# Fitting a nanobody to ribosomal protein bL21

How can a nanobody grip a patch of protein in which greasy side chains lie next to groups that need hydrogen bonds? The target is large ribosomal subunit protein bL21 from Candidatus Paceibacterota. Its site is built mostly from strands, with a short stretch of loop, and mixes phenylalanine, leucine and valine with glutamine, lysine and exposed backbone. A binder has to cover the nonpolar surface without crowding it or leaving polar groups unpaired.

The target sequence is: MSKTSSLFAVIQLAGKQFLVEEEMSLIVPRLSGKEGEKFVIPDVLLVKSDTVCSVGTPTVTGASVSALLAKQQKAKKIRVATYKAKSRHRRVLGHRQPESVITIEKISLSKQ

The starting nanobody is: EVQLVESGGGLVQAGGSLRLSCVASGIIDDDVLHAWYRQPPGNERDWVATIFQEFTFYADSVKGRFTVSRDNAKNTLYLQMNSLEPEDTATYYCWDNDRGIWGQGTLVTVSS

Predicted starting complex, target first:
């Protein structure tokens, strides 16, 4: 997350929530769609700028985020190796999760 | 079927402090937006504070005086309220944005 950005949002996408800003790229659970496809994320939970912070219950009315589906991929294989039993345990599975890389293009908040 | 239960409200003199708690009957997840709202007598419910991951956000009227936090081990969201003013008198509610649920509220009365 860029500290110099004055505009960001929290979105709900693919069953998860993400803090995003314009021009950010992020990895999300696999979305439907083709690489190069632009789409709109309507579930915007918070928008913060220098002058305003809008919070939804659950979504901010009039807010949307446009994005580009940049790549469809599989995550690197999670290492099967046993991890130390030092705190909370992670279960390591030998598979690659399907995922999408998206690039945030525009965070919009309607004035209506 | 998760429920949120607020506590910690009461009568306090102006300049005083209170800490509100919101205990969830299920897991509180850092990757889910949670918030505090308040409803002054005879008025609409107003946003107070939001927490998402390590990020916190506050309404202008409470910045510098209130701090939102959580303890995932206890499934509890907190609101530390310092330098209380009579205008802070309200019923305080916690909100889980993923589940779309409110707590029952806890009354805070600030006397002059």
């Amino acid at each position: 997350m860029s500290k110099t950005s004055s505009l960001f949002a929290v979105i709900q996408l693919a069953g998860k929530q993400f803090l995003v800003e314009e021009e950010m790229s992020l990895i999300v659970p696999r979305l439907s769609g083709k690489e190069g496809e632009k789409f709109v994320i309507p579930d915007v939970l918070l928008v913060k700028s220098d002058t305003v912070c809008s919070v939804g219950t659950p979504t901010v009315t009039g807010a949307s985020v446009s994005a580009l589906l940049a790549k469809q991929q599989k995550a690197k294989k999670i290492r099967v190796a046993t991890y130390k039993a030092k705190s909370r345990h992670r279960r390591v599975l030998g598979h690659r999760q399907p995922e999408s890389v998206i690039t945030i293009e525009k965070i919009s908040l309607s004035k209506q | 079927e998760v429920q949120l239960v607020e506590s910690g409200g009461g009568l306090v003199q102006a300049g005083g402090s209170l800490r509100l708690s919101c205990v969830a009957s299920g897991i509180i997840d850092d990757d889910v937006l949670h918030a505090w709202y308040r409803q002054p007598p005879g008025n609409e419910r107003d946003w107070v504070a939001t927490i998402f991951q390590e990020f916190t956000f506050y309404a202008d009227s409470v910045k510098g005086r209130f701090t939102v936090s959580r303890d995932n081990a206890k499934n509890t969201l907190y609101l530390q309220m310092n330098s209380l003013e009579p205008e802070d008198t309200a019923t305080y509610y916690c909100w889980d944005n993923d589940r779309g649920i409110w707590g029952q509220g806890t009354l805070v009365t600030v006397s002059s």

Residues are numbered sequentially along each chain, not by an antibody scheme. Every structure and binding effect here is computed, and none is measured. Each step places mutations in the binder and compares the result with the current lead, which at first is the starting nanobody.

1. The binder's Thr50, in CDR2, rests against target Leu46, and Asp98, in CDR3, hydrogen-bonds to target Gln12. What happens to predicted binding with Thr50Ile and Asp98Leu together? It probably deteriorates, so the pair is dropped. Ile50 meets target Val55 instead, while Leu98 only grazes Gln12, Gly15 and Gln17. The binder's Leu33 also loses target Leu45 and Leu46, and its Asn97 trades packing against Pro58 for Leu45. A leucine side chain cannot replace the hydrogen bond, but either mutation could be responsible.

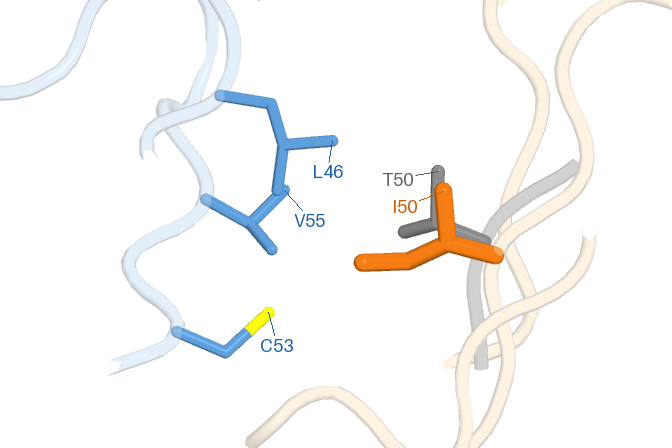
Thr50Ile is shown with target Leu46, Cys53 and Val55, with the old side chain gray, the new one orange and target residues blue. These views use one predicted model apiece and draw its polar contacts as dashes; the text counts only contacts that most of the models share.

2. Trp95, in the binder's CDR3, lies against the target's loop residues Thr57 and Pro58. In the computational model, does Trp95Val tighten or loosen the complex? It loosens it greatly, and the variant cannot be placed reliably on the target. Aromatic rings stack well against proline, and valine is probably too small to stand in for the broad indole face.

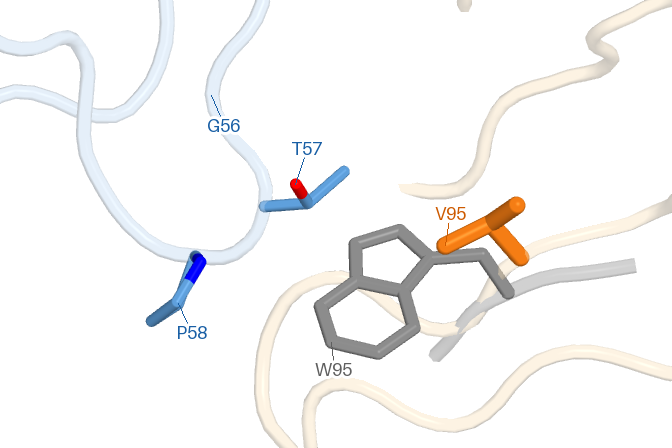
Trp95Val is shown beside target Gly56, Thr57 and Pro58.

3. The binder's Asn97, also in CDR3, touches target Pro58 and hydrogen-bonds to its backbone. Is a colleague right to expect poorer binding from Asn97Gly? Yes, predicted binding is far poorer. Gly97 makes a backbone hydrogen bond to target Gln17, but both links to Pro58 are gone. Removing the side chain probably costs an anchor and may also make CDR3 floppier.

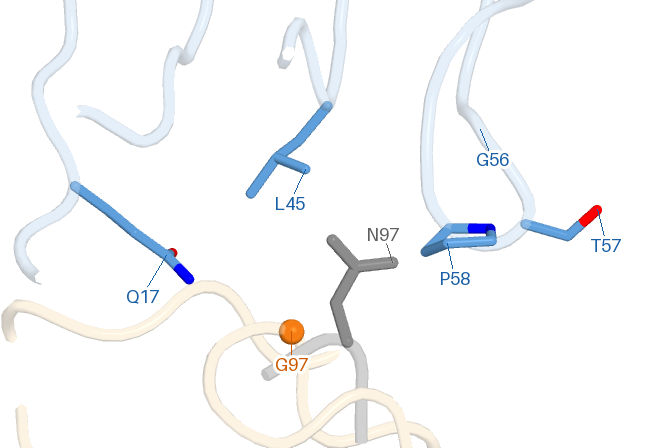
Asn97Gly is shown with target Gln17, Leu45 and Pro58.

4. Leu33, in the binder's CDR1, nestles among target Val10, Leu45 and Leu46 and makes a backbone hydrogen bond to Gln17. Binder Thr50 also touches Leu46. What is the expected affinity change for Leu33Asp with Thr50Trp? A large decrease, with no dependable arrangement of the complex. Burying a carboxylate among hydrocarbons is costly, and tryptophan may not fit where threonine did. Either could be enough.

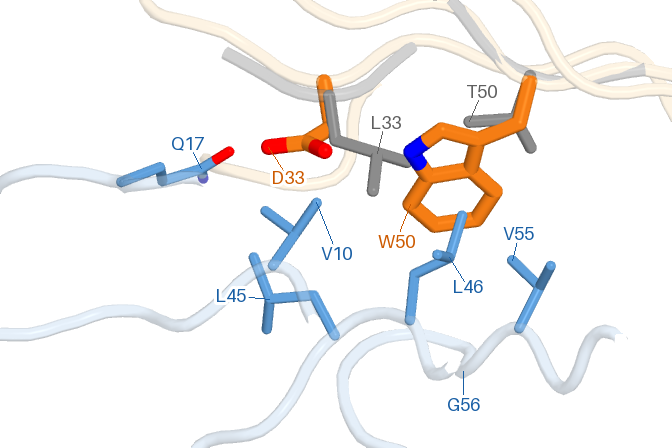
Leu33Asp and Thr50Trp are laid onto the earlier design's pose, near target Val10, Leu45, Leu46 and Val55.

5. The binder's Leu33 contacts target Val10, Gln17, Leu45 and Leu46, while its CDR2 residue Phe57 covers target Phe8, Leu46 and Cys53. What happens to predicted binding with Leu33Ile and Phe57Leu? It probably improves, and this variant becomes the current lead. Ile33 keeps all of leucine's contacts. Leu57 meets target Leu46, Lys48 and Cys53, and the binder's Phe55 now reaches target Phe8. Both sites stay nonpolar and may simply fit better, though neither mutation can be credited alone.

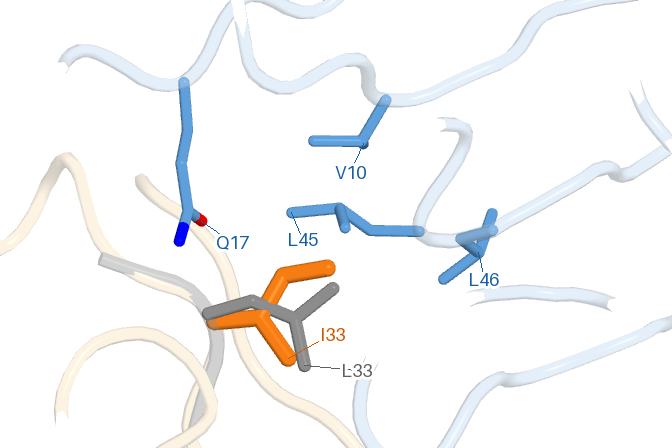
Leu33Ile is shown among target Val10, Gln17, Leu45 and Leu46.

6. Phe52, in the binder's CDR2, spans target Val10, Gln17, Phe18 and Leu19. Does Phe52Arg tighten or loosen the modelled complex? It loosens it severely, and no trustworthy binding mode emerges. Arginine is long enough to reach, but it replaces a rigid ring with a flexible, charged chain, which probably suits this largely nonpolar surface badly.

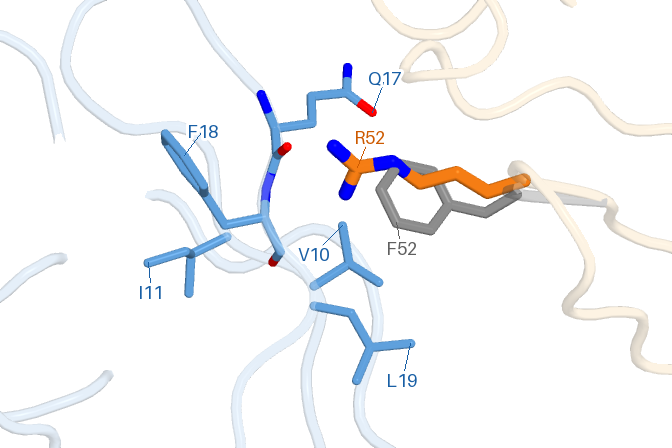
Phe52Arg is laid onto the earlier design's pose, beside target Val10, Gln17, Phe18 and Leu19.

7. In the current lead, the binder's CDR2 residue Phe55 touches target Phe8 and Leu46. A colleague expects Phe55Met to bind more poorly; does the prediction agree? No, it is predicted to bind more strongly, and Met55 joins Ile33 and Leu57 in the current lead. Methionine keeps target Phe8 and exchanges Leu46 for Leu19. Its flexible, nonpolar chain may follow this surface more easily than a ring can.

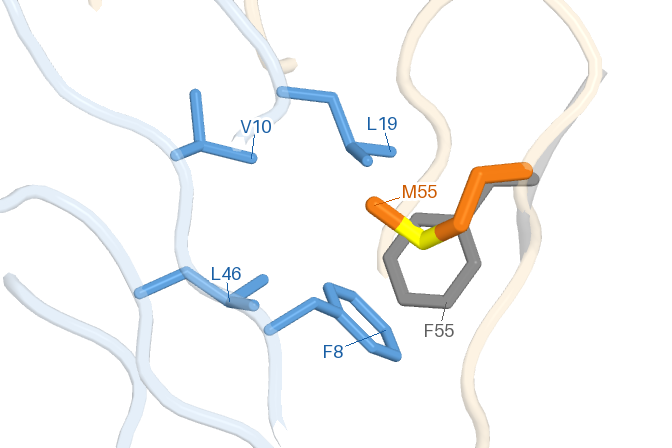
Phe55Met is shown with target Phe8, Val10, Leu19 and Leu46.

8. The binder's Phe52 still lies across target Val10, Gln17, Phe18 and Leu19. What affinity change is expected for Phe52Asn? A steep decrease, and the model finds no convincing placement. Asparagine is neutral, so unwanted charge cannot be the whole story at this position. A short polar amide probably leaves much of the ring's footprint uncovered.

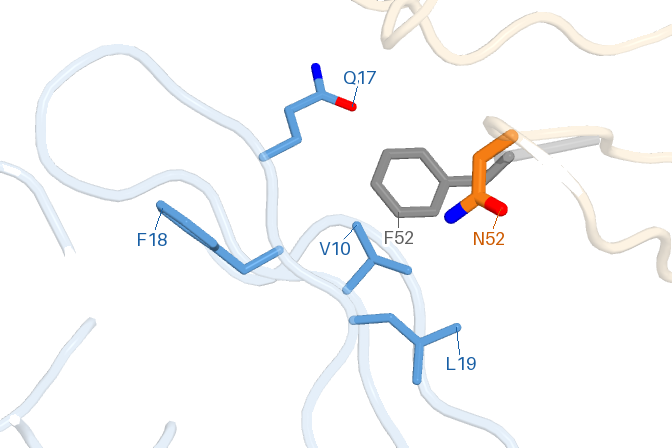
Phe52Asn is laid onto the earlier design's pose, near target Val10, Gln17, Phe18 and Leu19.

9. Val32, in the binder's CDR1, only brushes target Gln17. What does Val32His do to predicted binding? It probably weakens it, and valine stays. His32 presses more fully against Gln17, but the binder's Trp95 loses its contact with target Pro58. The larger residue may nudge the binder out of position, so that a local gain is paid for elsewhere.

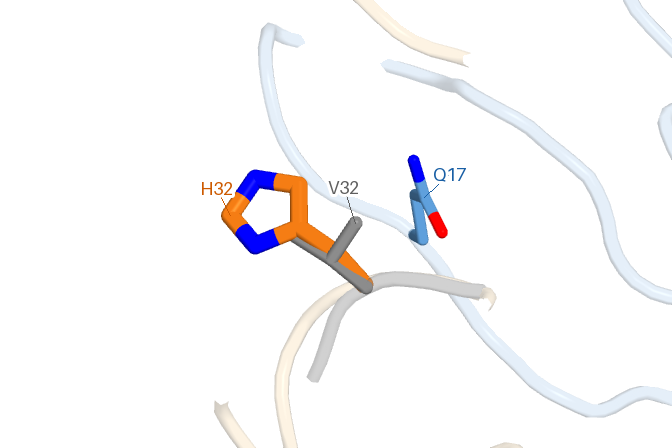
Val32His is shown next to target Gln17.

10. The binder's Ile33 sits among target Val10, Leu45 and Leu46, and its Leu57 now touches Phe8, Leu46 and Lys48. In the model, do Ile33Val and Leu57Met tighten or loosen the complex? Neither; it is about the same, and the current lead is retained. Val33 loses target Leu45 but keeps the backbone bond to Gln17, while Met57 has the same partners as leucine. Modest nonpolar exchanges seem tolerated, although one could be offsetting the other.

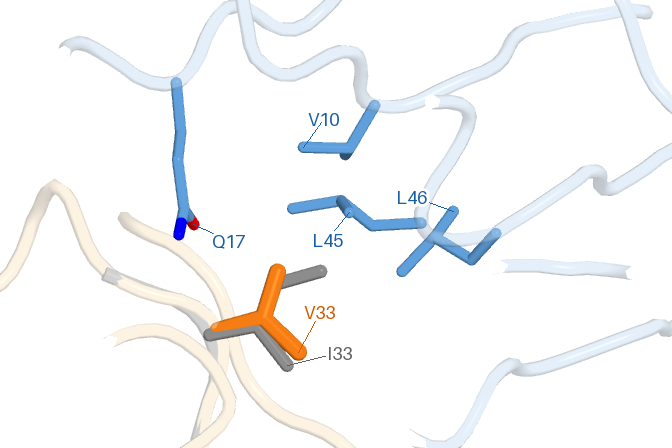
Ile33Val is shown with target Val10, Gln17, Leu45 and Leu46.

11. Binder Ile33 combines packing against target Val10, Leu45 and Leu46 with its backbone bond to Gln17. Is Ile33Tyr, as a colleague suspects, predicted to bind more poorly? Yes, much more poorly. Tyr33 keeps the bond and adds packing against Gln17, but loses Leu46. Elsewhere, binder Tyr37 gains a hydrogen bond to the backbone of target Gly56, and binder Asn97 touches Leu45. These contacts do not readily explain so large a loss; the ring may be too bulky to seat properly.

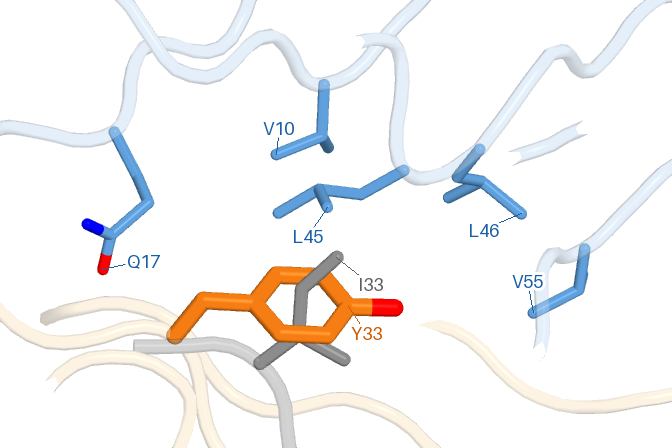
Ile33Tyr is shown with target Val10, Gln17, Leu45, Leu46 and Val55.

12. The binder's Ile33 and Phe52 share target Val10 and Gln17, with the first extending to Leu45 and Leu46 and the second to Phe18 and Leu19. What is the expected affinity change for Ile33Thr with Phe52Tyr? A large decrease, with the binder's position left uncertain. Each mutation brings a hydroxyl to a mostly greasy surface, where it may shed water without finding a partner. The pair does not reveal whether tyrosine alone would be tolerated.

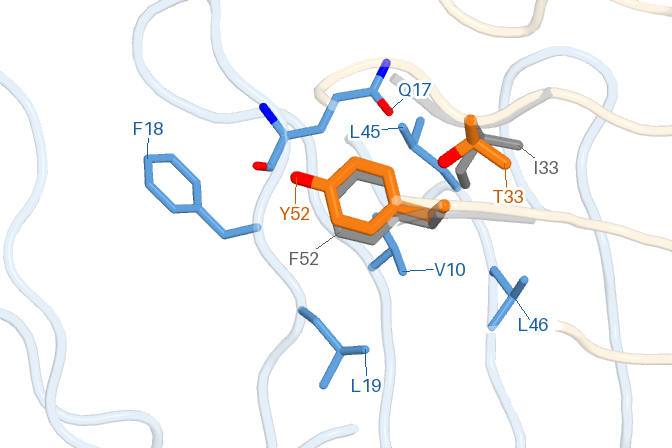
Phe52Tyr and Ile33Thr are laid onto the earlier design's pose, near target Val10, Phe18, Leu19, Leu45 and Leu46.

13. Binder Ile33 meets target Val10, Leu45 and Leu46, and binder Leu57 meets Phe8, Leu46 and Lys48. How does predicted binding respond to Ile33Leu with Leu57Asn? It probably deteriorates, and neither is kept. Leu33 reproduces isoleucine's contacts, and binder Asn97 picks up target Leu45. Asn57 touches Lys48 and Cys53 but gives up Phe8 and Leu46. That lost nonpolar packing is a plausible cause, though the return to Leu33 may contribute.

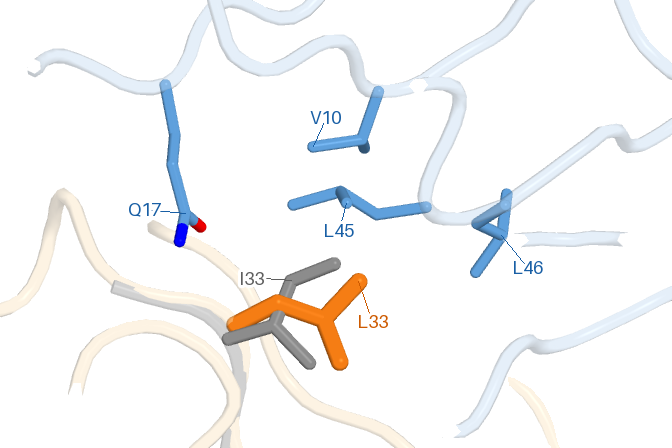
Ile33Leu is shown among target Val10, Gln17, Leu45 and Leu46.

14. The binder's Ile33 lies against target Val10, Leu45 and Leu46, while its Asn97 holds Pro58 by packing and a hydrogen bond. Do Ile33Tyr and Asn97Arg tighten or loosen the modelled complex? They loosen it drastically, leaving no credible docked structure. Tyr33 alone was very damaging in step 11, so arginine evidently fails to rescue it. Arginine's own effect cannot be separated out.

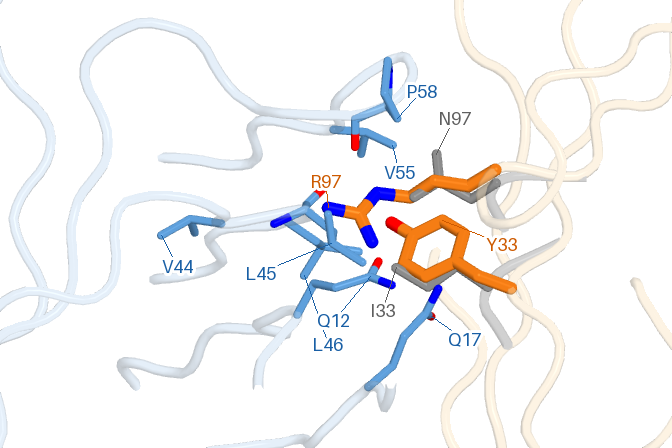
Ile33Tyr and Asn97Arg are laid onto the earlier design's pose, near target Gln17, Leu45, Leu46 and Pro58.

15. In the current lead, binder Thr50 just skims target Leu46 and Val55, and binder Trp95 lies against Thr57 and Pro58. Would a colleague be right to predict poorer binding for Thr50Tyr with Trp95Ser? Yes, predicted binding is far poorer, and the model cannot settle on a complex. As in step 2, losing the indole could be sufficient. Tyr50 may also crowd the interface, but it is not tested alone.

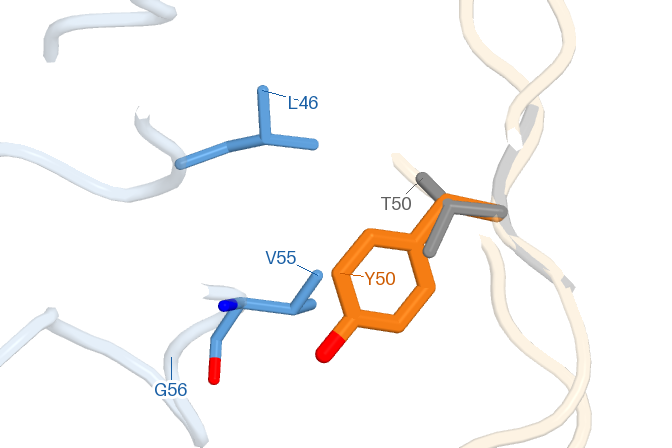
Thr50Tyr is laid onto the earlier design's pose, beside target Leu46, Val55 and Gly56.

16. The ring of binder Phe52 covers target Val10, Gln17, Phe18 and Leu19. What affinity change is expected for Phe52Val? A large decrease, without a reliable bound structure. Valine is nonpolar yet fares badly, as arginine and asparagine do. The likely requirement is therefore the size and flat shape of the ring as well as its greasiness.

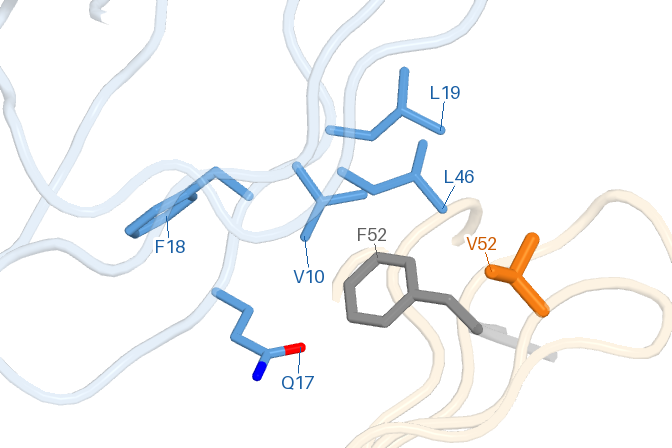
Phe52Val is shown with target Val10, Gln17, Phe18, Leu19 and Leu46.

17. Binder Phe52 contacts target Val10 and the stretch from Gln17 to Leu19, and binder Asn97 bonds to the backbone of Pro58. What happens to predicted binding with Phe52Leu and Asn97Tyr? It probably deteriorates sharply, and no well-defined complex appears. Leucine lacks the flat ring, and tyrosine is unlikely to reproduce the short amide's hydrogen bond. Other mutations at each position have been costly alone, so the blame cannot be assigned.

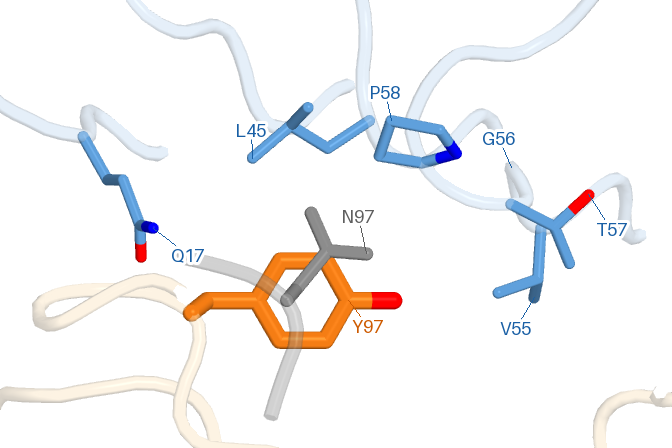
Asn97Tyr is shown with target Gln17, Leu45 and the stretch from Val55 to Pro58.

18. The binder's Asn97 rests against target Pro58 and bonds to its backbone. In the model, does Asn97Gln tighten or loosen the complex? It loosens it, and the current lead stands. Gln97 hydrogen-bonds to target Gln17 and touches Leu45 instead, while the binder's framework Trp102 loses target Thr57. The extra methylene appears to carry the amide away from the loop. As with glycine, a bond to Gln17 does not seem to make up for losing Pro58.

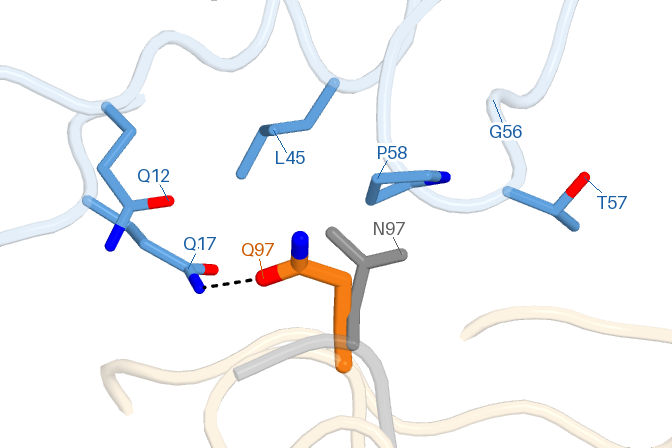
Asn97Gln is shown with target Gln17, Leu45, Thr57 and Pro58.

The best design overall comes from step 7 and carries Leu33Ile, Phe55Met and Phe57Leu. It is predicted to bind better than the starting nanobody, and its interface is modelled with confidence.

Its sequence is: EVQLVESGGGLVQAGGSLRLSCVASGIIDDDVIHAWYRQPPGNERDWVATIFQEMTLYADSVKGRFTVSRDNAKNTLYLQMNSLEPEDTATYYCWDNDRGIWGQGTLVTVSS

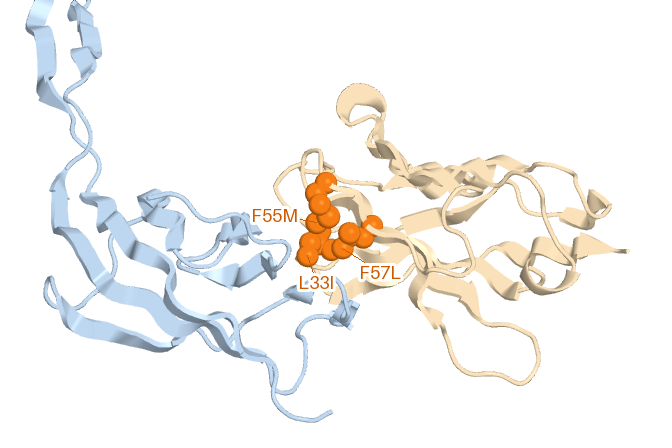
The whole final complex is shown with the target pale blue, the binder pale orange and the side chains that differ from the start as orange spheres.

What, then, does this target want from a binder? On its strands, the predictions favor nonpolar side chains of well-matched shape. Binder position 52 calls for phenylalanine across target Val10, Gln17, Phe18 and Leu19. Position 33 suits a compact aliphatic residue such as isoleucine, set among target Val10, Leu45 and Leu46 with its backbone bonded to Gln17. Positions 55 and 57 leave more freedom, with methionine favored at 55 and leucine, or perhaps methionine, at 57, both beside target Phe8.

At the target's loop, the predictions favor the binder's broad Trp95 against Thr57 and Pro58, and its short Asn97 bonded to the Pro58 backbone. The binder's framework completes the surface, with Tyr37 and Trp102 against target Thr57 and Trp47 against Cys53 and Val55, though these residues are never varied.

The predictions argue against shrinking binder Phe52 or Trp95, removing or lengthening the side chain of Asn97, and placing tyrosine at 33 or histidine at 32. With less certainty, because the evidence comes from paired mutations, they also discourage polar residues at 33 and 57, larger residues at 50 and leucine at 98. Above all, they favor preserving the fit to the target's nonpolar strands and to Pro58 over adding contacts at its expense.